# Residue replacements in a nanobody against a tetratricopeptide repeat protein 12-like surface

The surface that the binder covers is a patch of helices and connecting loops. Acidic E91 and E96 lie near H93, greasy L55, L92 and I97 lie near polar Q52, and a loop carries G60 and D61. It belongs to tetratricopeptide repeat protein 12-like isoform X1 from the Laurasiatheria, a large group of placental mammals. The structures and the outcomes reported here are all computed, and no experiment stands behind them.

Target sequence: MLIVFCPPEFGILMKLLSSEDEIVVGNAALCLGNCVEVPYAALPLLKTEIVQVLLRHTGGDAQKTAVQLNAGIALAKLCTAEPRFAAQLQELHGLEILSSTMKHIVD

The binder is a nanobody, numbered sequentially along its chain.

Starting design: QVQLQESGGGLVQPGGSLRLSCAASGDVFSIAAVGWYRQSPGKQRELVATIFSSGSTTHVYSVKGRFTISRENAKNAWYLQMNSLKPEDTGVYYCHARLRGAGESWGQGTQVTVSS

Structure prediction before any mutation:
């Protein structure tokens, strides 16, 4: 099991998730997923666009399945940590986007 | 309350193009995201593309590189540019808005038929 160290600063993380380099995006999503397992770590993200940013990477436009999976796992962990993230997800067609991606990945 | 009206459907040959339009009226500032959906005969309605209020977009795999969702904020209008159309793209296309606070609105649908 690889343990990914992630920075605590959300500004840097949000910038990395907006990179054109999908390897950088995939690693940032993995780092976020690890960070939000810490109690209360996800709460400051309620004031950010994190759900929209992650959803963008889960769709069919992504070049790498690993990025889609890491972003989807991070979204799932956010929603588990705080139900208000699930409300944000629904406002953005998020369940439909995720469902379409999962159908494609598993055939 | 938000009302959506689609237009631009029709009959087109394989490889052809169509541009669908979706015009919104009513409480348009409550719209959080717009998606295009399609329904083929005998199948469930499925998402095709989404555009967020930020302008960021996502497309499903089956239309990647062929379809493009866009918006024109000044007109409260959204578009789906459909290129390289295939017979499997045939169906009724719906514009769908998700509203802040859990509401939603559907358009009436516009028929797209891709046939030789």
């Amino acid at each position: 099991m690889l343990i990914v160290f992630c920075p605590p600063e959300f500004g840097i993380l949000m910038k990395l998730l907006s990179s054109e380099d999908e390897i950088v995006v995939g690693n940032a999503a993995l780092c976020l997923g690890n960070c939000v397992e810490v109690p209360y770590a996800a709460l400051p993200l309620l004031k950010t666009e994190i759900v929209q940013v992650l959803l963008r990477h889960t769709g069919g436009d992504a070049q790498k399945t690993a990025v889609q999976l890491n972003a989807g796992i991070a979204l799932a962990k956010l929603c588990t940590a705080e139900p208000r993230f699930a409300a944000q997800l629904q406002e953005l067609h998020g369940l439909e986007i995720l469902s379409s991606t999962m159908k494609h990945i598993v055939d | 309350q938000v009302q959506l009206q689609e237009s631009g459907g029709g009959l087109v040959q394989p490889g052809g193009s169509l541009r669908l339009s979706c015009a919104a009226s009513g409480d348009v500032f409550s719209i959080a995201a717009v998606g295009w959906y399609r329904q083929s005969p005998g199948k469930q309605r499925e998402l095709v593309a989404t555009i967020f209020s930020s302008g960021s977009t996502t497309h499903v795999y089956s239309v990647k590189g062929r379809f493009t969702i866009s918006r024109e904020n000044a007109k409260n209008a959204w578009y789906l540019q459909m290129n390289s159309l295939k017979p499997e793209d045939t169906g009724v296309y719906y514009c769908h808005a998700r509203l802040r606070g859990a509401g939603e609105s559907w358009g009436q649908g516009t028929q797209v038929t891709v046939s030789s």

In the starting model, the binder's F52 packs on the target's Q52, L92 and I97, while its R98 forms a salt bridge with E96 and packs on E91 and H93. The binder's H59 and K64 hold the loop around G60 and D61, and the backbone of its G101 hydrogen-bonds to E91. Each step below is compared with the parent, the best design so far.

## 1. A to R at position 32, T to S at position 57

Position 32 lies in CDR1, where the binder's alanine makes only slight contact with the target's E91 and L92. T57, in CDR2, lies at the edge of R56 and D61. Swapped into the parent, the two replacements together are predicted to boost binding to the target, and the double variant becomes the new parent. R32 now packs on E91 and forms a salt bridge with it, whereas S57 keeps the faint contacts of its predecessor. The likely reason is the positive charge placed against an acidic residue, though the pair is not separated.

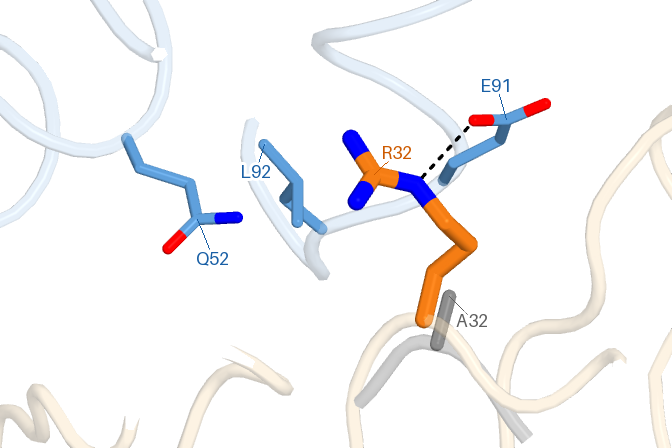
Close-up of A32R with the target's Q52, E91 and L92; the old side chain is gray, the new one orange and the target's residues blue. Only one of the repeated predictions is pictured each time, with dashes for its possible hydrogen bonds; only those that persist from model to model count as bonds in the text.

## 2. F to Y at position 52, R to S at position 100

The binder's F52, in CDR2, packs on the target's Q52, L55, L92 and I97. R100, in CDR3, only grazes E91. The pair was evaluated for its effect on binding to the target, and the predicted call is strongly unfavorable, so the parent stays. The model finds no reliable placement for this variant, which leaves no new contacts to read. The result alone does not show which replacement is responsible.

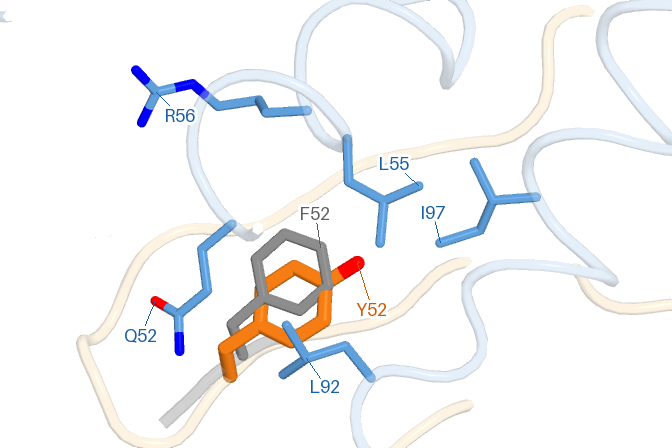
Close-up of F52Y with the target's Q52, L55, R56, L92 and I97.

## 3. R to V at position 32, V to M at position 34

R32 holds its salt bridge with the target's E91, and V34, also in CDR1, lies close to H93 with little contact. For this pair and binding to the target, the predicted direction is steeply downward, and the parent is kept. No dependable pose emerges. Valine cannot replace the charge facing E91, but the original alanine could not either and still gave a clear pose, so the lost charge is probably not the whole explanation.

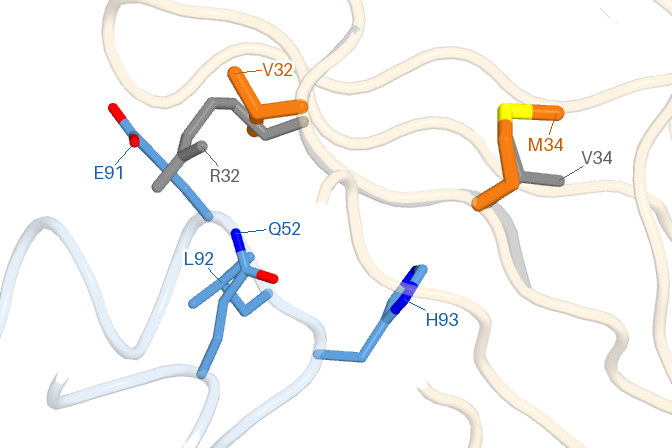
Close-up of R32V and V34M, the variant laid onto the earlier design's pose, with the target's Q52, E91, L92 and H93.

## 4. F to Y at position 52

This step takes the position 52 replacement by itself. The parent's F52 packs on the target's Q52, L55, L92 and I97. The predicted change in binding is a decrease, plain but not drastic, and phenylalanine is retained. Y52 still packs on Q52 and L92, and its side chain hydrogen-bonds to the backbone of L92, but the packing on L55 and I97 is gone. Elsewhere, the binder's T50 loses I97 and K64 loses D61. A polar hydroxyl probably suits this greasy patch less well than a plain aromatic ring.

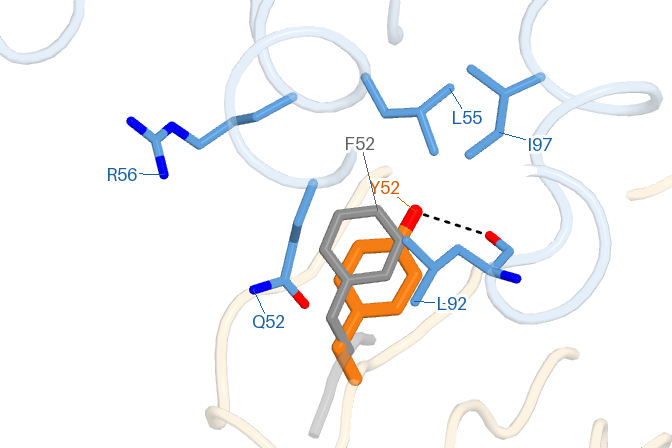
Close-up of F52Y with the target's Q52, L55, R56, L92 and I97.

## 5. A to S at position 33, R to S at position 100

A33, in CDR1, packs on the target's L92, and R100 has only marginal contact with E91. Swapped into the parent, this pair is predicted to boost binding to the target, and it is carried forward. S33 keeps the packing on L92 and adds side-chain hydrogen bonds to H93 and to the backbone of E91. S100 touches E91 as lightly as arginine did, while T50 loses a hydrogen bond to H93. The small hydroxyl at position 33 is the likelier source of the gain, although the two replacements were not tried apart.

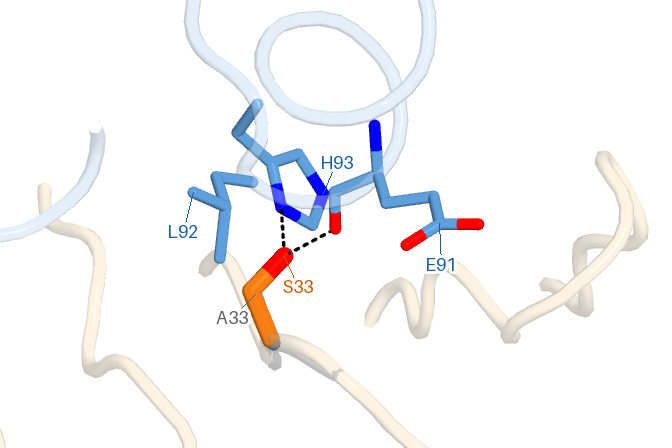
Close-up of A33S with the target's E91, L92 and H93.

## 6. R to V at position 32, R to D at position 98

Both arginines face acidic residues of the target: R32 forms a salt bridge with E91, and R98, in CDR3, forms one with E96 while packing on E91 and H93. The double replacement was evaluated for its effect on binding to the target, and the predicted call is strongly unfavorable; the parent remains. The model offers no trustworthy pose. Aspartate would bring a negative charge towards E91 and E96, so repulsion is a plausible contributor.

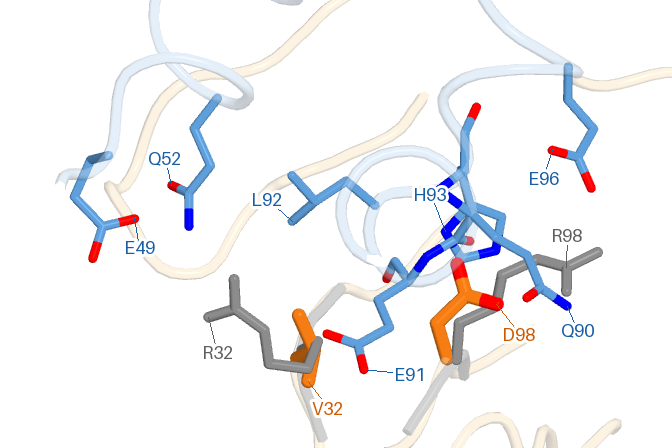
Close-up of R98D and R32V, the variant laid onto the earlier design's pose, with the target's E49, Q52, Q90, E91, L92, H93 and E96.

## 7. T to I at position 58

T58, in CDR2, packs on the target's I97. For its replacement by isoleucine and binding to the target, the predicted direction is sharply downward, and threonine stays. The new side chain actually touches more of the target, packing on L55, R56 and I97, and R98 gains a hydrogen bond to H93. At the same time, S33 loses both of its hydrogen bonds and its packing on L92. The added greasy contact apparently does not repay the loss of those contacts in CDR1.

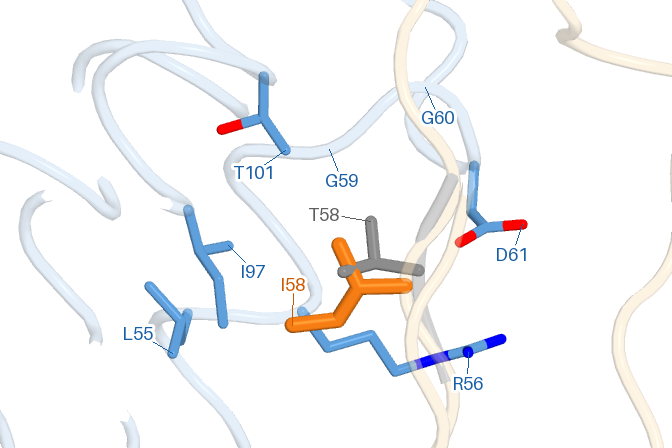
Close-up of T58I with the target's L55, R56, G59, G60, D61, I97 and T101.

## 8. L to F at position 99

L99 sits in CDR3 and makes only slight contact with the target's E91. The predicted change in binding on replacing it with phenylalanine is an increase, and F99 enters the parent. The new ring touches E91 just as lightly as leucine did, and no other listed contact changes. The contacts therefore do not explain the improvement.

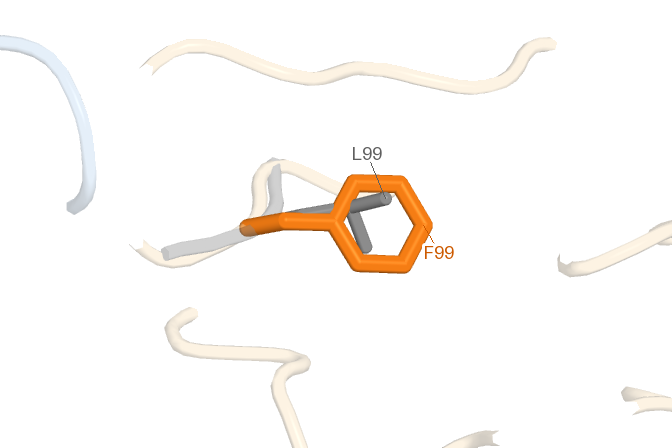
Close-up of L99F, with no target residue close enough to be drawn.

## 9. S to N at position 33, S to Q at position 54

S33 hydrogen-bonds to the target's H93 and to the backbone of E91, and packs on L92. S54, in CDR2, hydrogen-bonds to Q52. Swapped into the parent, this pair is predicted to impair binding to the target severely, and it is dropped. The modelled complex has no reliable arrangement. Both new side chains are polar but larger than serine, so crowding is a possible cause, with no way to assign it to either position.

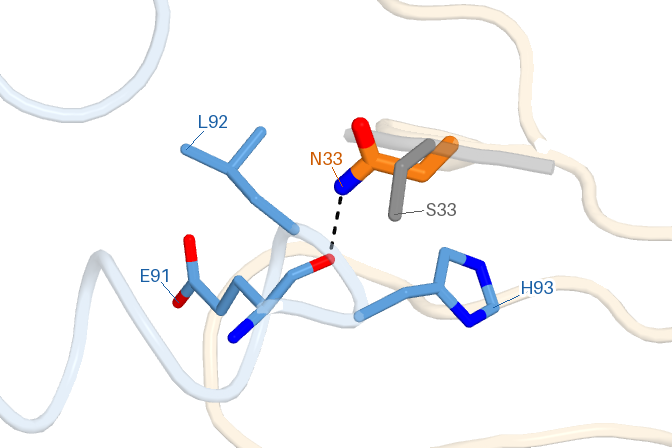
Close-up of S33N with the target's E91, L92 and H93.

## 10. R to W at position 32, T to I at position 58

R32 now packs on the target's E91 and L92 and keeps its salt bridge with E91, while T58 packs on I97. The pair was evaluated for its effect on binding to the target, and the predicted call is strongly unfavorable, leaving the parent in place. No pose can be read with confidence. Isoleucine at position 58 was already very costly alone, so the result says little about tryptophan, which in any case lacks arginine's charge.

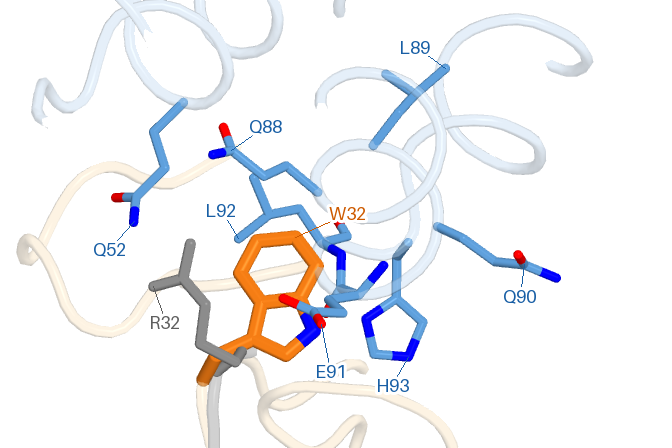
Close-up of R32W, the variant laid onto the earlier design's pose, with the target's Q52, Q88, L89, Q90, E91, L92 and H93.

## 11. T to Y at position 58, R to D at position 98

T58 packs on the target's I97, and R98 forms its salt bridge with E96 beside E91 and H93. For this pair and binding to the target, the predicted direction is steeply downward, and the parent stands. The binder shifts on the surface. Y58 packs on L55, R56 and I97 and its side chain hydrogen-bonds to the backbone of Q52; D98 hydrogen-bonds to H93. Against this, both arginine salt bridges vanish, and S33 loses L92 and the backbone of E91. An acidic side chain near E91 and E96 is probably unwelcome, but tyrosine may share the blame.

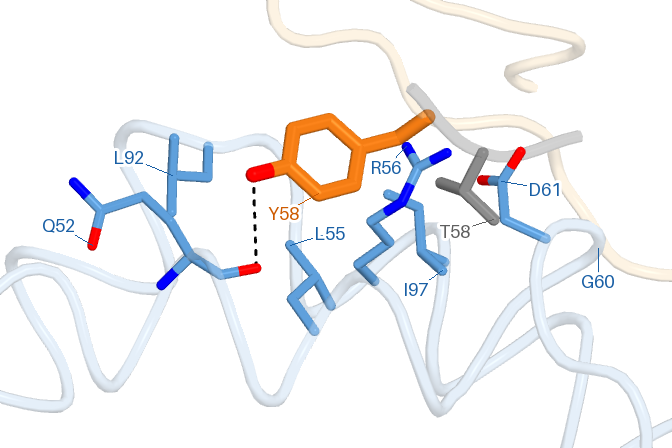
Close-up of T58Y with the target's Q52, L55, R56, G60, D61, L92 and I97.

## 12. S to T at position 33, G to K at position 35

S33 contacts the target's E91, L92 and H93, and G35, at the end of CDR1, comes only slightly near H93. The predicted change in binding for the pair is a large decrease, and neither replacement is kept. The model gives no dependable pose. Threonine retains the hydroxyl, so the added bulk at one or both positions is the more likely problem.

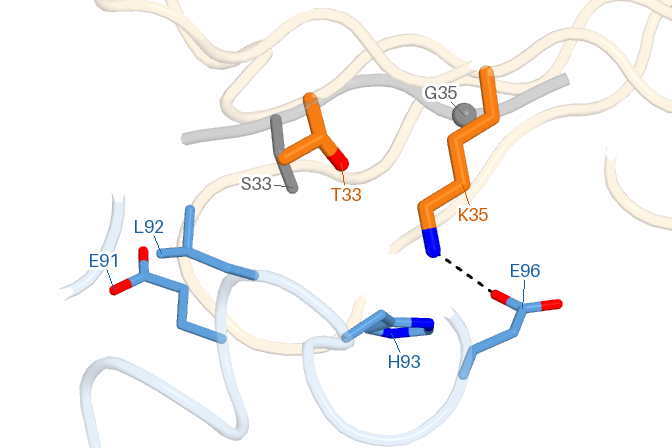
Close-up of S33T and G35K with the target's E91, L92, H93 and E96.

## 13. G to P at position 35, F to W at position 52

G35 has little contact with the target's H93, while F52 fills the patch formed by Q52, L55, L92 and I97. Swapped into the parent, the pair is predicted to impair binding to the target severely, and the parent is unchanged. Again no firm placement results. Tryptophan keeps an aromatic ring but is larger, and proline is bulkier than glycine; either could disturb the fit.

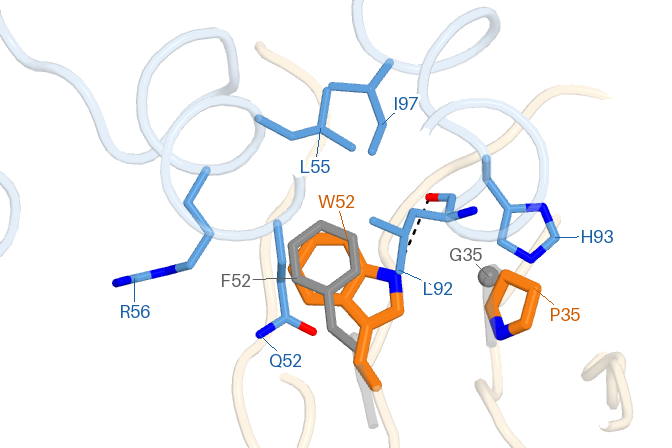
Close-up of F52W and G35P with the target's Q52, L55, R56, L92, H93 and I97.

## 14. R to I at position 32, R to D at position 98

The parent's R32 and R98 form salt bridges with the target's E91 and E96 respectively. Their joint replacement was evaluated for its effect on binding to the target, and the predicted call is strongly unfavorable, so both arginines stay. No pose is reliable enough to interpret. Removing two positive charges and adding a negative one beside an acidic surface is a likely part of the cause.

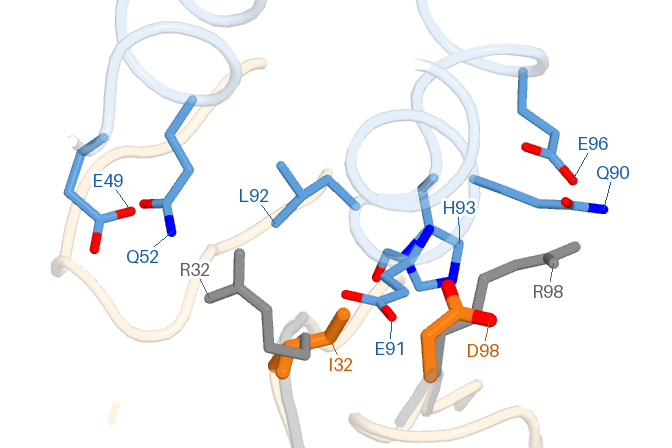
Close-up of R98D and R32I, the variant laid onto the earlier design's pose, with the target's E49, Q52, Q90, E91, L92, H93 and E96.

## 15. F to P at position 52, S to T at position 100

F52 packs on the target's Q52, L55, L92 and I97, and S100 only grazes E91. For this pair and binding to the target, there is no clear predicted direction: the variant is about level with the parent, which is retained. P52 keeps only Q52, and T100 touches E91 as faintly as serine. R32 exchanges its salt bridge for a hydrogen bond to Q52, S54 loses its own bond to Q52, Y37 gains one to E96, and L47 packs on H93. The gains may roughly offset the losses.

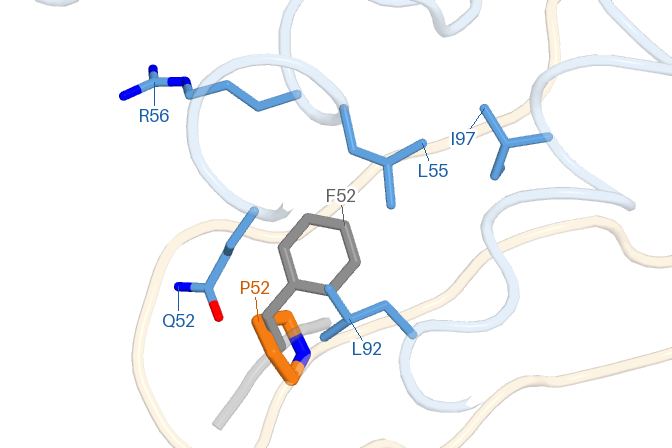
Close-up of F52P with the target's Q52, L55, R56, L92 and I97.

## 16. T to V at position 58, R to A at position 98

T58 packs on the target's I97, and R98 pairs with E96 while packing on E91 and H93. The predicted change in binding is a plain decrease, and the parent holds. V58 packs on L55 and R56 instead of I97, and A98 keeps only H93. S33 again loses all its listed contacts, despite new ones from L47 to S100 and from S54 to E49. The missing positive charge at position 98 probably contributes, but position 58 cannot be excluded.

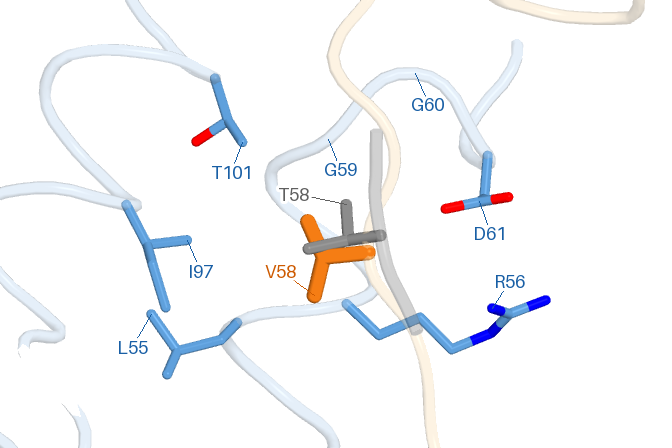
Close-up of T58V with the target's L55, R56, G59, G60, D61, I97 and T101.

## 17. R to Y at position 32, G to Q at position 35

R32 packs on the target's E91 and L92 and forms the salt bridge with E91; G35 makes slight contact with H93. Swapped into the parent, the pair is predicted to impair binding to the target severely, and it is not adopted. Y32 barely reaches E91. Q35 packs on H93 and hydrogen-bonds to it, yet S33 loses its contacts with E91, L92 and H93. Losing the charge opposite E91 is a likely factor, alongside the bulk added at position 35.

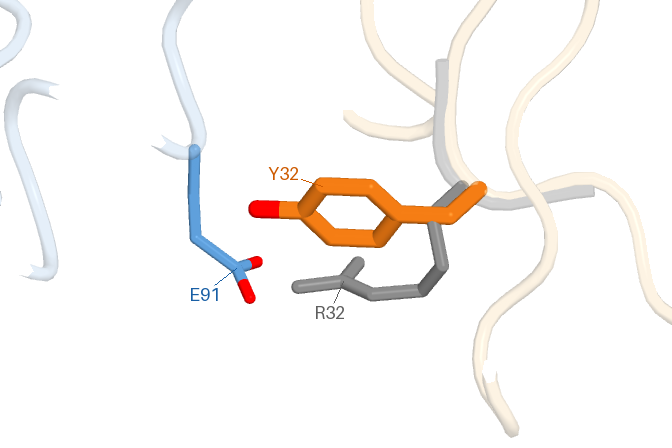
Close-up of R32Y, the old binder laid onto the new pose, with the target's E91.

## The resulting design

The best design is the parent formed at step 8. It carries R32, S33, S57, F99 and S100, and is predicted to bind far better than the starting design.

Final design: QVQLQESGGGLVQPGGSLRLSCAASGDVFSIRSVGWYRQSPGKQRELVATIFSSGSSTHVYSVKGRFTISRENAKNAWYLQMNSLKPEDTGVYYCHARFSGAGESWGQGTQVTVSS

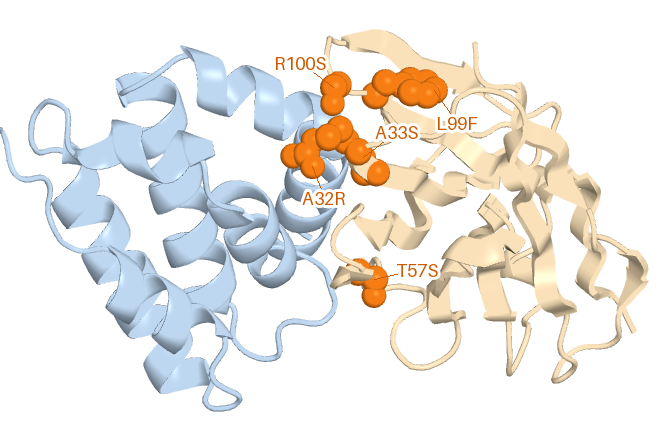
The whole final complex, with the target pale blue, the binder pale orange and the side chains that differ from the start shown as orange spheres.

## What this target wants from a binder

The predictions favor positive charge opposite the target's acidic residues. Arginine at position 32 faces E91 and arginine at position 98 faces E96; every variant that removes either is predicted to be worse, although always with a second replacement alongside. Aspartate at position 98 is best avoided.

Position 33 favors a small side chain with a hydroxyl, which can reach H93 and the backbone of E91. Asparagine and threonine both fare badly there, but neither was tried alone. Glycine at position 35 also seems worth keeping, since lysine, proline and glutamine all appear in failing pairs.

At position 52, phenylalanine suits the greasy patch of L55, L92 and I97 better than tyrosine, the one replacement tested there alone. It is not indispensable, because proline, paired with threonine at position 100, comes out about level. At position 58, threonine is favored: isoleucine is clearly harmful by itself, and valine and tyrosine appear only in weaker pairs. In all three modelled cases, new packing on L55 and R56 accompanies lost contacts at S33, so more contact at one position is no guarantee of a better interface.

Phenylalanine at position 99 is favored for reasons the contacts do not reveal. The binder's H59, Y61, K64 and G101 also touch the target but were never varied, so their importance remains untested.